Fitting an antibody Fv to the helical face of a STAS domain

A surface that mixes exposed hydrocarbon with polar and charged groups makes competing demands on a binder. Covering the nonpolar parts releases ordered water, but any polar group covered along with them needs a new partner. Such a surface, mostly helical and bordered by loops, is the site considered here on a STAS domain-containing protein from Sphingomonadales. The binder is an antibody Fv. All structures and binding effects described below are computed, not measured.

Target sequence: MADRLLVAPSTLTVRTVFTFANQILADIADSPSLELDLTECEELDLAALQVISAARSHAFDVGKTLTLSQPAQGALRSVLDRAGFTSDLSPADVDFWFHGEYPQ

Starting Fv: VH: QVQLVQSGPEVKKPGTSMKISCKASGFTSTNIDIQWVRQARGQRLEWIGWIDIGDGETNYAQKFQERVTITRDMSTSTAYMELSSLRSEDTAVYYCAAMELTYIGELYWGQGTLVTVSS VL: DIQMTQSPSSLSASVGDRVTITCRASQSIIPILNWYQQKPGRAPKLLIYAASFLQSGVPSRFSGSGSGTDFTLTISSLQPEDFATYYCQQDYNLIYTFGQGTKLEIK

The two are predicted to dock like this:
Amino acid sequence: MADRLLVAPSTLTVRTVFTFANQILADIADSPSLELDLTECEELDLAALQVISAARSHAFDVGKTLTLSQPAQGALRSVLDRAGFTSDLSPADVDFWFHGEYPQ
Amino acid sequence: QVQLVQSGPEVKKPGTSMKISCKASGFTSTNIDIQWVRQARGQRLEWIGWIDIGDGETNYAQKFQERVTITRDMSTSTAYMELSSLRSEDTAVYYCAAMELTYIGELYWGQGTLVTVSS
Amino acid sequence: DIQMTQSPSSLSASVGDRVTITCRASQSIIPILNWYQQKPGRAPKLLIYAASFLQSGVPSRFSGSGSGTDFTLTISSLQPEDFATYYCQQDYNLIYTFGQGTKLEIK
């Protein structure tokens, strides 16, 4: 289980994503693991994917664990598909975004 | 094709104002952000401010807050930047740059507008 | 409030060399950090966005890396057309902060 849970706001777009990014940085600094809950996020775009991907890389670099509370679904799944993130998934990407199972 | 076209070069006297246009075309919506940046000869790029074409929201750098006004015409996707009380140190190339407010990394730059402030 | 410091301020290199330019942020950032190339009399050209993503149409010899406070632009095999000034730029709430630039001279 993650030591810390961070709930995303209802919108994660270019205008709102930087506040979320700063919260991720602070929580990663304070905990060995962080879980992101995107289930209430109704609007997100490529900027959100960029920030989450950068946070994933940062956590790895500092020896911390970053996970999603649920496999990507709804708005998150839709943006991943449209942005081409799902066209060539590695096993590690399937684990991160889809908890090991990429549904059609 | 996405394009940003700026108005032509200007020569101004100190104490006057200048106003530059930046017309954005080829975007899929009016949900775009227009950034204004300038560069004096041999200097780094200096951020001035931005405007959201869709709702008209603006943000200005503190240095320019009292002299700059950025406006837009949503129907033509055109932003305008007006700088008042011009000084010789305002001589620079002024750029606009745009992106859609749905993602980061696709920036489109205007061709630049040289503004020369001299007596 | 964030300052971006580049190093070196200038360098000379030969065609075919591997070149590394660094950028340090005054505080830790999520890497919304861009790299630009600017040639004299031209508008800046985006090379790398979000620290490591290559912009469409940019040659693959350009790469970016880094996180936190330290970021790097690498040119793996320098070409004559790479003569330019390179800037890092941080985007925070659509506020751009530019580094002071690194002038790359081809020798």

Heavy-chain residues carry the prefix H:, light-chain residues carry L:, and target residues have no prefix. Numbering is sequential along each chain and follows no antibody scheme.

In the starting model, H:D52 and H:E57 form salt bridges with R15, while CDR-H3 lies against L46, A47 and Q50. L:I30 rests among A21, L25, V51 and A55, and L:I32, L:D91 and L:Y92 gather around F18. L:Y92 also hydrogen-bonds to N22, as does the framework residue L:S67 to D61. Each mutant is made from, and compared with, the best design so far, called the parent.

1. The first mutant combines H:L101F in CDR-H3 with L:L94I in CDR-L3. H:L101 only grazes V14, R15 and D45, whereas L:L94 packs against V14. Predicted binding is reduced, and the parent is retained. The mutant cannot be placed on the target with confidence. Either the bulkier ring or the branch near the isoleucine backbone could disturb the fit around V14, but their effects cannot be separated.

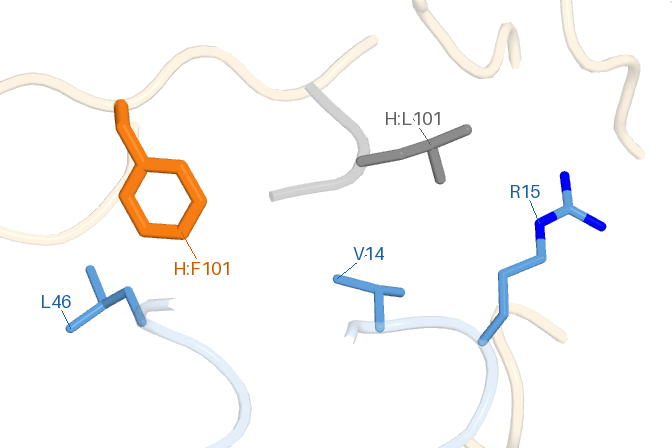
H:L101F near V14, R15 and L46, with the mutant laid onto the parent's pose, the old side chain gray, the new one orange and target residues blue. Only one of the repeated predictions is pictured each time, with dashes for its possible hydrogen bonds; the text counts only contacts that most of the models share.

2. H:D33E lengthens an acidic side chain in CDR-H1 that makes only glancing contact with R15. Predicted binding is essentially unchanged, so the aspartate stays. The glutamate finds no steady partner, and the packing of L:Y92 on F18 and L:L94 on V14 drops away. Extra reach toward an arginine does not by itself produce a salt bridge.

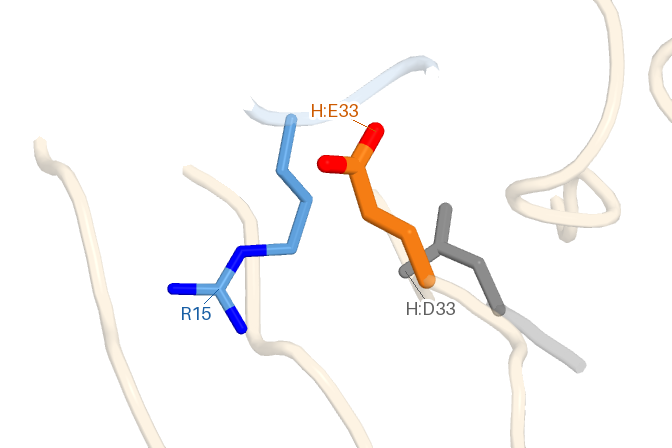
H:D33E shown with R15.

3. L:I30Y puts an aromatic ring in CDR-L1, where isoleucine nestles among A21, L25, V51 and A55. The substitution reduces predicted binding and is discarded. No reliable bound arrangement emerges. These aliphatic target residues probably form a shallow hollow that suits a compact side chain better than a long, rigid one ending in a hydroxyl.

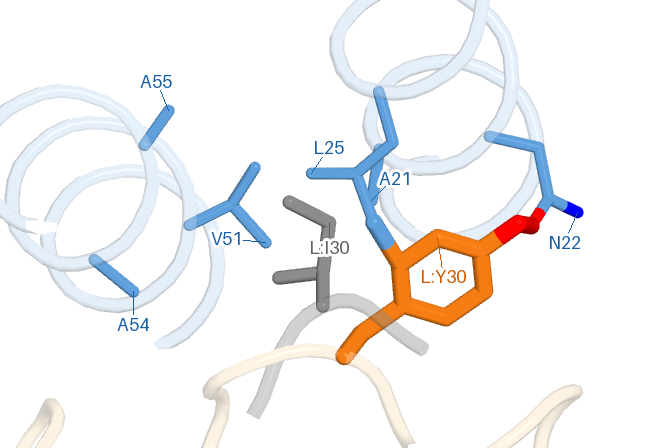
L:I30Y among A21, N22, L25, V51, A54 and A55.

4. L:D91L replaces a CDR-L3 aspartate that lies against the ring of F18. Predicted binding is improved, and this mutant becomes the parent. Leucine still packs on F18, while L:I32 gains contact with A47 and Q50, and L:I30 takes over A54 from L:P31. The likely reason is that a carboxylate pressed against a nonpolar ring loses water with little compensation. Leucine covers the ring with a similar shape and no such cost.

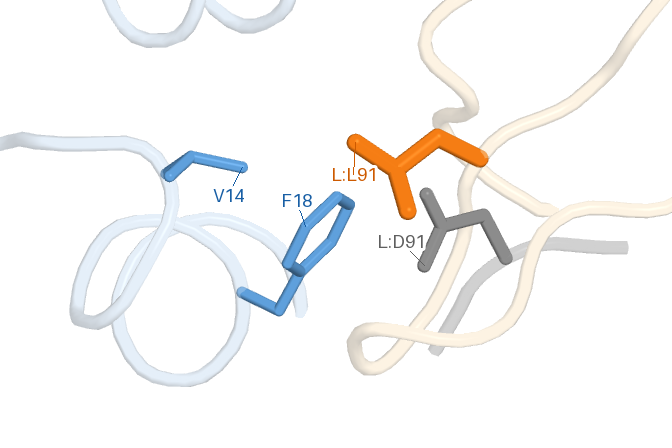
L:D91L beside V14 and F18.

5. H:Y103F removes the hydroxyl from a CDR-H3 tyrosine that packs on R82 and shares a backbone hydrogen bond with L46. Predicted binding improves, and the substitution is carried forward. Phenylalanine keeps the contact with R82, although the backbone bond is no longer seen. The hydroxyl may have been costly to take out of water, but the contacts offer no clear explanation.

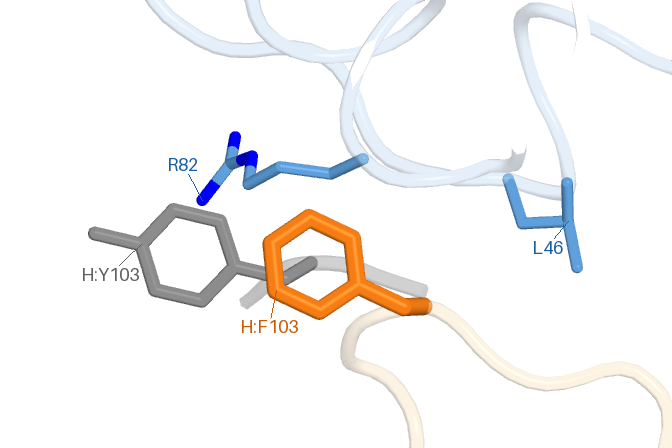
H:Y103F with L46 and R82.

6. In CDR-L3, L:N93 hydrogen-bonds to N22, and L:N93T exchanges its amide for a shorter, branched alcohol. Predicted binding is sharply reduced, so asparagine is kept. The position of the mutant on the target is uncertain. Threonine is also polar, but it probably cannot reproduce the reach and geometry with which one amide meets another.

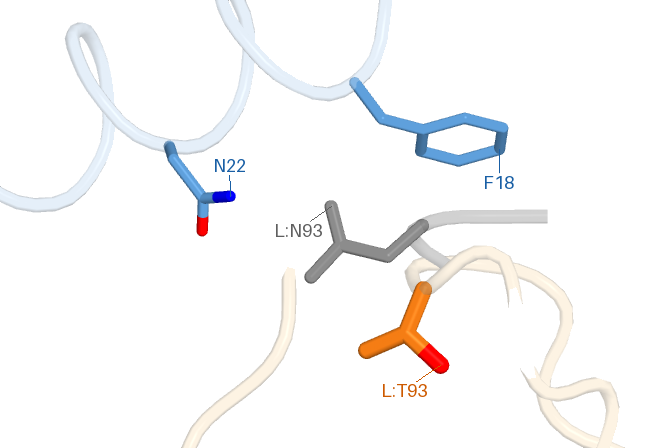
L:N93T near F18 and N22.

7. H:E106R reverses a charge in CDR-H3 at a position with no steady target contact. It is paired with L:I29P in CDR-L1, where isoleucine just brushes L25 and H58. Together they greatly improve predicted binding, and both enter the parent. Proline packs on L25 and H58, while the arginine still has no steady partner. Elsewhere, H:D55 gains a salt bridge with R15, H:E57 packs against that residue as L:L94 leaves it, and L:Y49 hydrogen-bonds to the backbone of A83. Proline may hold its loop in a suitable shape, and the charge reversal may act indirectly, but neither can be credited alone.

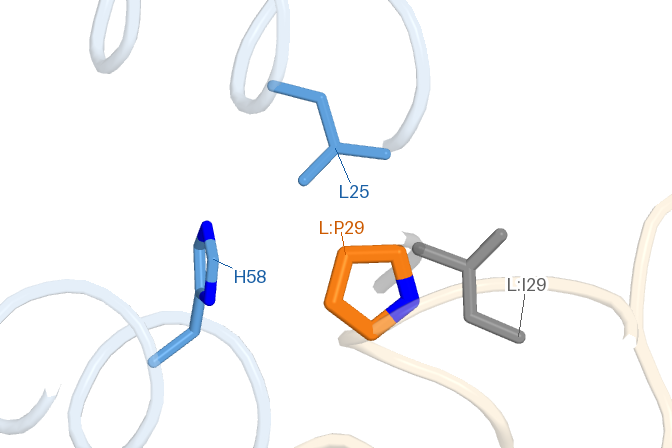
L:I29P beside L25 and H58.

8. This mutant joins H:E100M, at a CDR-H3 position lacking steady contact, to L:L94W, where leucine now packs on V14 and F18. There is no appreciable change in predicted binding, and neither substitution is adopted. Methionine makes no lasting contact. Tryptophan packs on R15, T16 and F18 and hydrogen-bonds to the backbone of V14 and R15. Meanwhile, R15 trades its salt bridges with H:D55 and H:E57 for one with H:D33. The gains and losses may simply cancel.

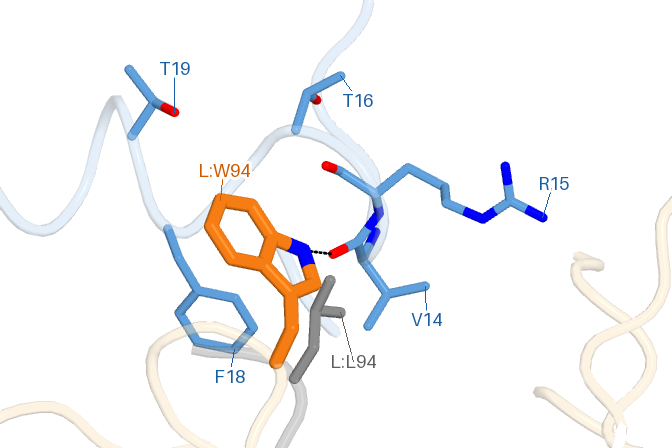
L:L94W with V14, R15, T16, F18 and T19.

9. L:L94D introduces a negative charge in place of the same leucine, which covers V14 and F18 close to the positive R15. Predicted binding is reduced, and the parent stands. Aspartate scarcely reaches V14 or F18 and forms no salt bridge of its own. R15 changes partners as it does in mutant 8, so the loss of nonpolar packing is the likelier cause of the decline.

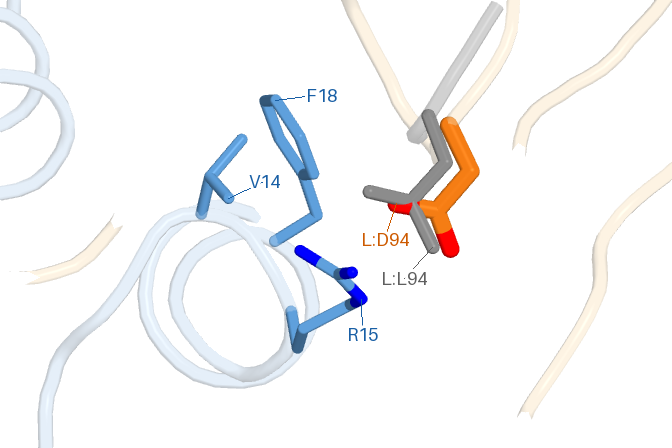
L:L94D near V14, R15 and F18.

10. H:F103L makes an aromatic position aliphatic. In the current parent, the ring packs on V79 and R82, and its backbone hydrogen-bonds to that of A83. Predicted binding remains about the same, so phenylalanine stays. Leucine has no steady target contact, but the neighboring H:I104 now packs on R82. The ring appears dispensable in this setting, perhaps because its neighbor compensates.

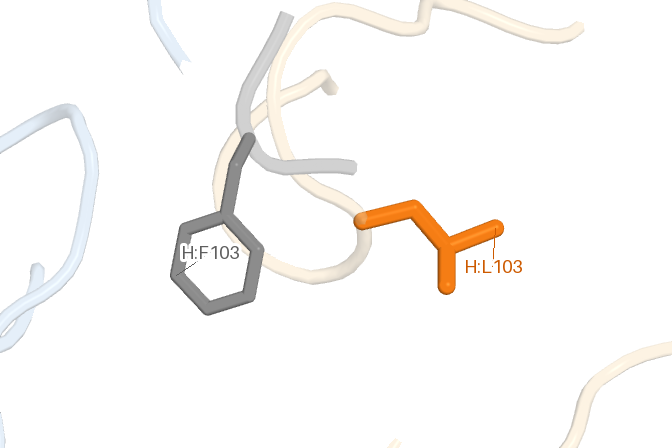
H:F103L, with the parent laid onto the mutant's pose and no target residue close enough to be drawn.

11. L:L91W enlarges the CDR-L3 side chain that packs on F18. A large reduction in predicted binding follows, and leucine is retained. Tryptophan touches both V14 and F18, yet the H:D55 salt bridge to R15 is lost, as is the packing of H:E57 on R15 and L:I30 on H58. The indole probably shifts the Fv enough to spoil distant contacts. Taken with mutant 4, this suggests a position that needs moderate size as well as nonpolar character.

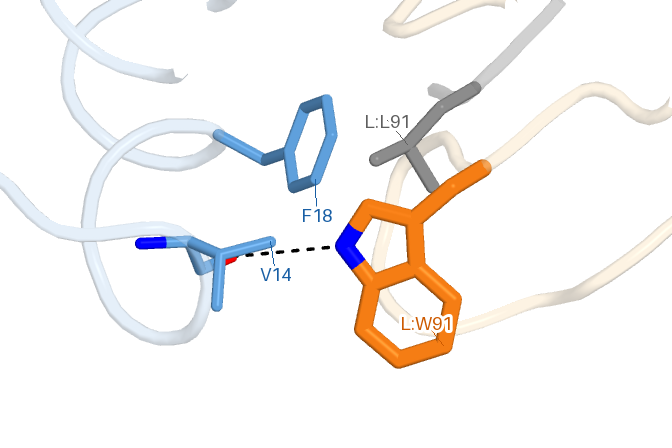
L:L91W beside V14 and F18.

12. H:I104S shrinks a CDR-H3 residue that only skims L46 and R82, and L:F53M replaces a CDR-L2 ring that packs on F85. With both substitutions, predicted binding is improved, and the pair passes into the parent. Serine lightly touches L46, and methionine maintains the packing on F85. The contacts change too little to explain the gain. Flexible methionine may fit F85 more easily, or serine may better suit a position that buries little surface.

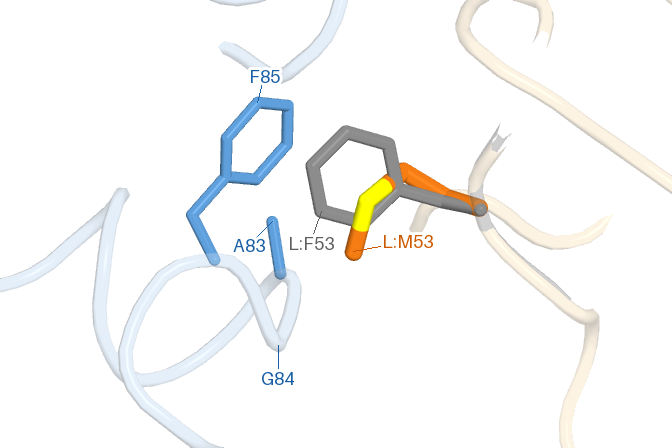
L:F53M with A83, G84 and F85.

13. L:N93M offers a longer, nonpolar side chain in place of the asparagine bonded to N22. Predicted binding is reduced, and the mutant is set aside. Methionine packs on F18, but the hydrogen bond disappears, and L:Y92 loses its own bond to N22 along with its packing on A21 and N22. New contacts from H:D52 to R15 and H:T102 to R82 do not make up the difference. As with threonine, the amide seems hard to replace, possibly because it also helps to position L:Y92.

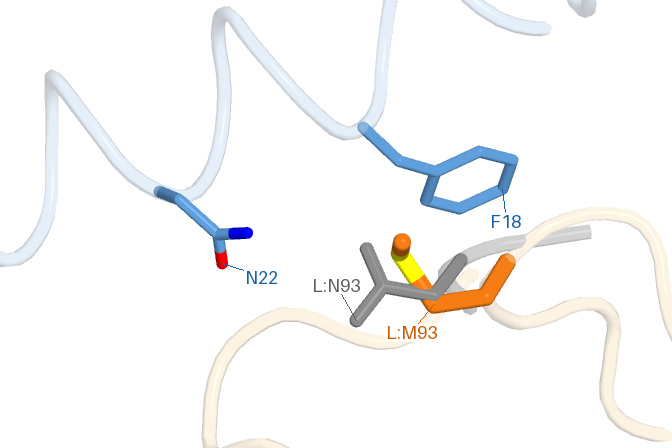
L:N93M near F18 and N22.

14. L:P31I replaces a CDR-L1 proline in marginal contact with A54, while L:M53F restores phenylalanine where methionine packs on F85. This combination lowers predicted binding and is not kept. Each new side chain touches the same residue as its predecessor. However, L:I30 gives up A54 and H58 while gaining I24, and L:Y92 loses A21. Removing proline may reshape CDR-L1, and the reversion may also contribute. Since it is again paired with another change, the effect of L:M53 alone is unresolved.

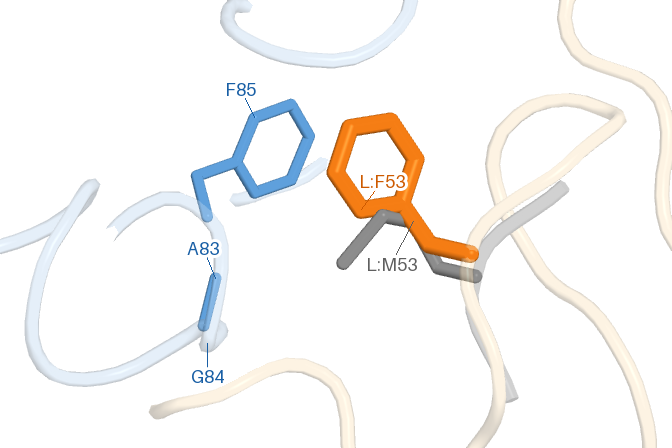
L:M53F with A83, G84 and F85.

15. H:F103L is combined with L:N93K, altering both the ring that packs on R82 and the amide bonded to N22. Predicted binding is greatly reduced, leaving the parent in place. Leucine makes only slight contact with R82 and A83, as does lysine with F18 and N22, and L:Y92 no longer packs on A21 or N22. Mutants 6, 10 and 13 make lysine the likelier cause. Leucine cannot be cleared, however, because the isoleucine that may have compensated for it in mutant 10 is now serine.

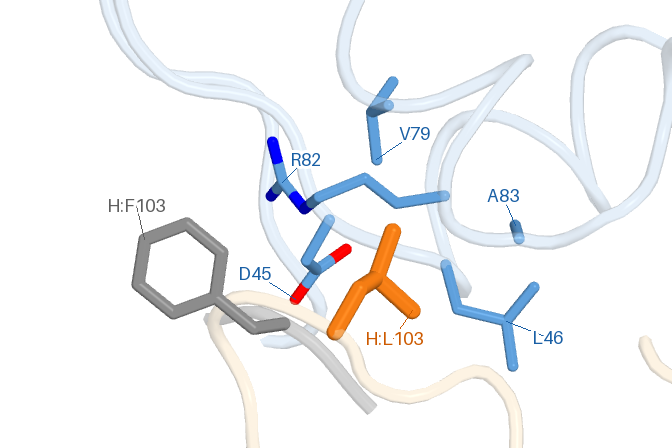
H:F103L with D45, L46, V79, R82 and A83.

The best design overall is mutant 12, which carries H:Y103F, H:I104S, H:E106R, L:I29P, L:D91L and L:F53M. Its predicted binding is greatly improved over the start, and its interface is modelled with confidence.

Final Fv: VH: QVQLVQSGPEVKKPGTSMKISCKASGFTSTNIDIQWVRQARGQRLEWIGWIDIGDGETNYAQKFQERVTITRDMSTSTAYMELSSLRSEDTAVYYCAAMELTFSGRLYWGQGTLVTVSS VL: DIQMTQSPSSLSASVGDRVTITCRASQSPIPILNWYQQKPGRAPKLLIYAASMLQSGVPSRFSGSGSGTDFTLTISSLQPEDFATYYCQQLYNLIYTFGQGTKLEIK

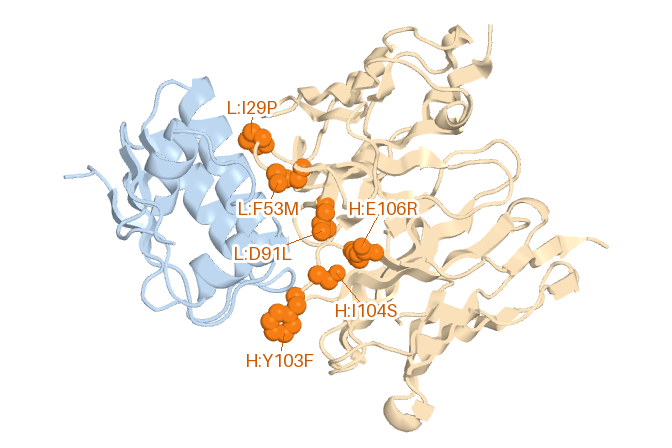
The whole final complex, with the target pale blue, the Fv pale orange and side chains that differ from the start shown as orange spheres.

For this target, the predictions favor nonpolar cover around F18, supplied by L:I32, L:L91, L:Y92 and L:L94, with a medium-sized side chain at L:91. They favor a compact aliphatic residue at L:30, against A21, L25, A54 and A55, and the best design flanks it with prolines. N22 is best met by asparagine at L:93, with L:Y92 alongside. The acidic H:D52, H:D55 and H:E57 engage R15, while L:Y49 and L:S67 hydrogen-bond to the A83 backbone and D61. At H:103, near R82, phenylalanine is preferred to tyrosine. Methionine at L:53 covers F85, although its benefit, like those of L:P29, H:S104 and H:R106, is seen only in combination. The predictions argue against acidic residues at L:91 and L:94, against large rings at L:30 and L:91, and against giving up the amide at L:93.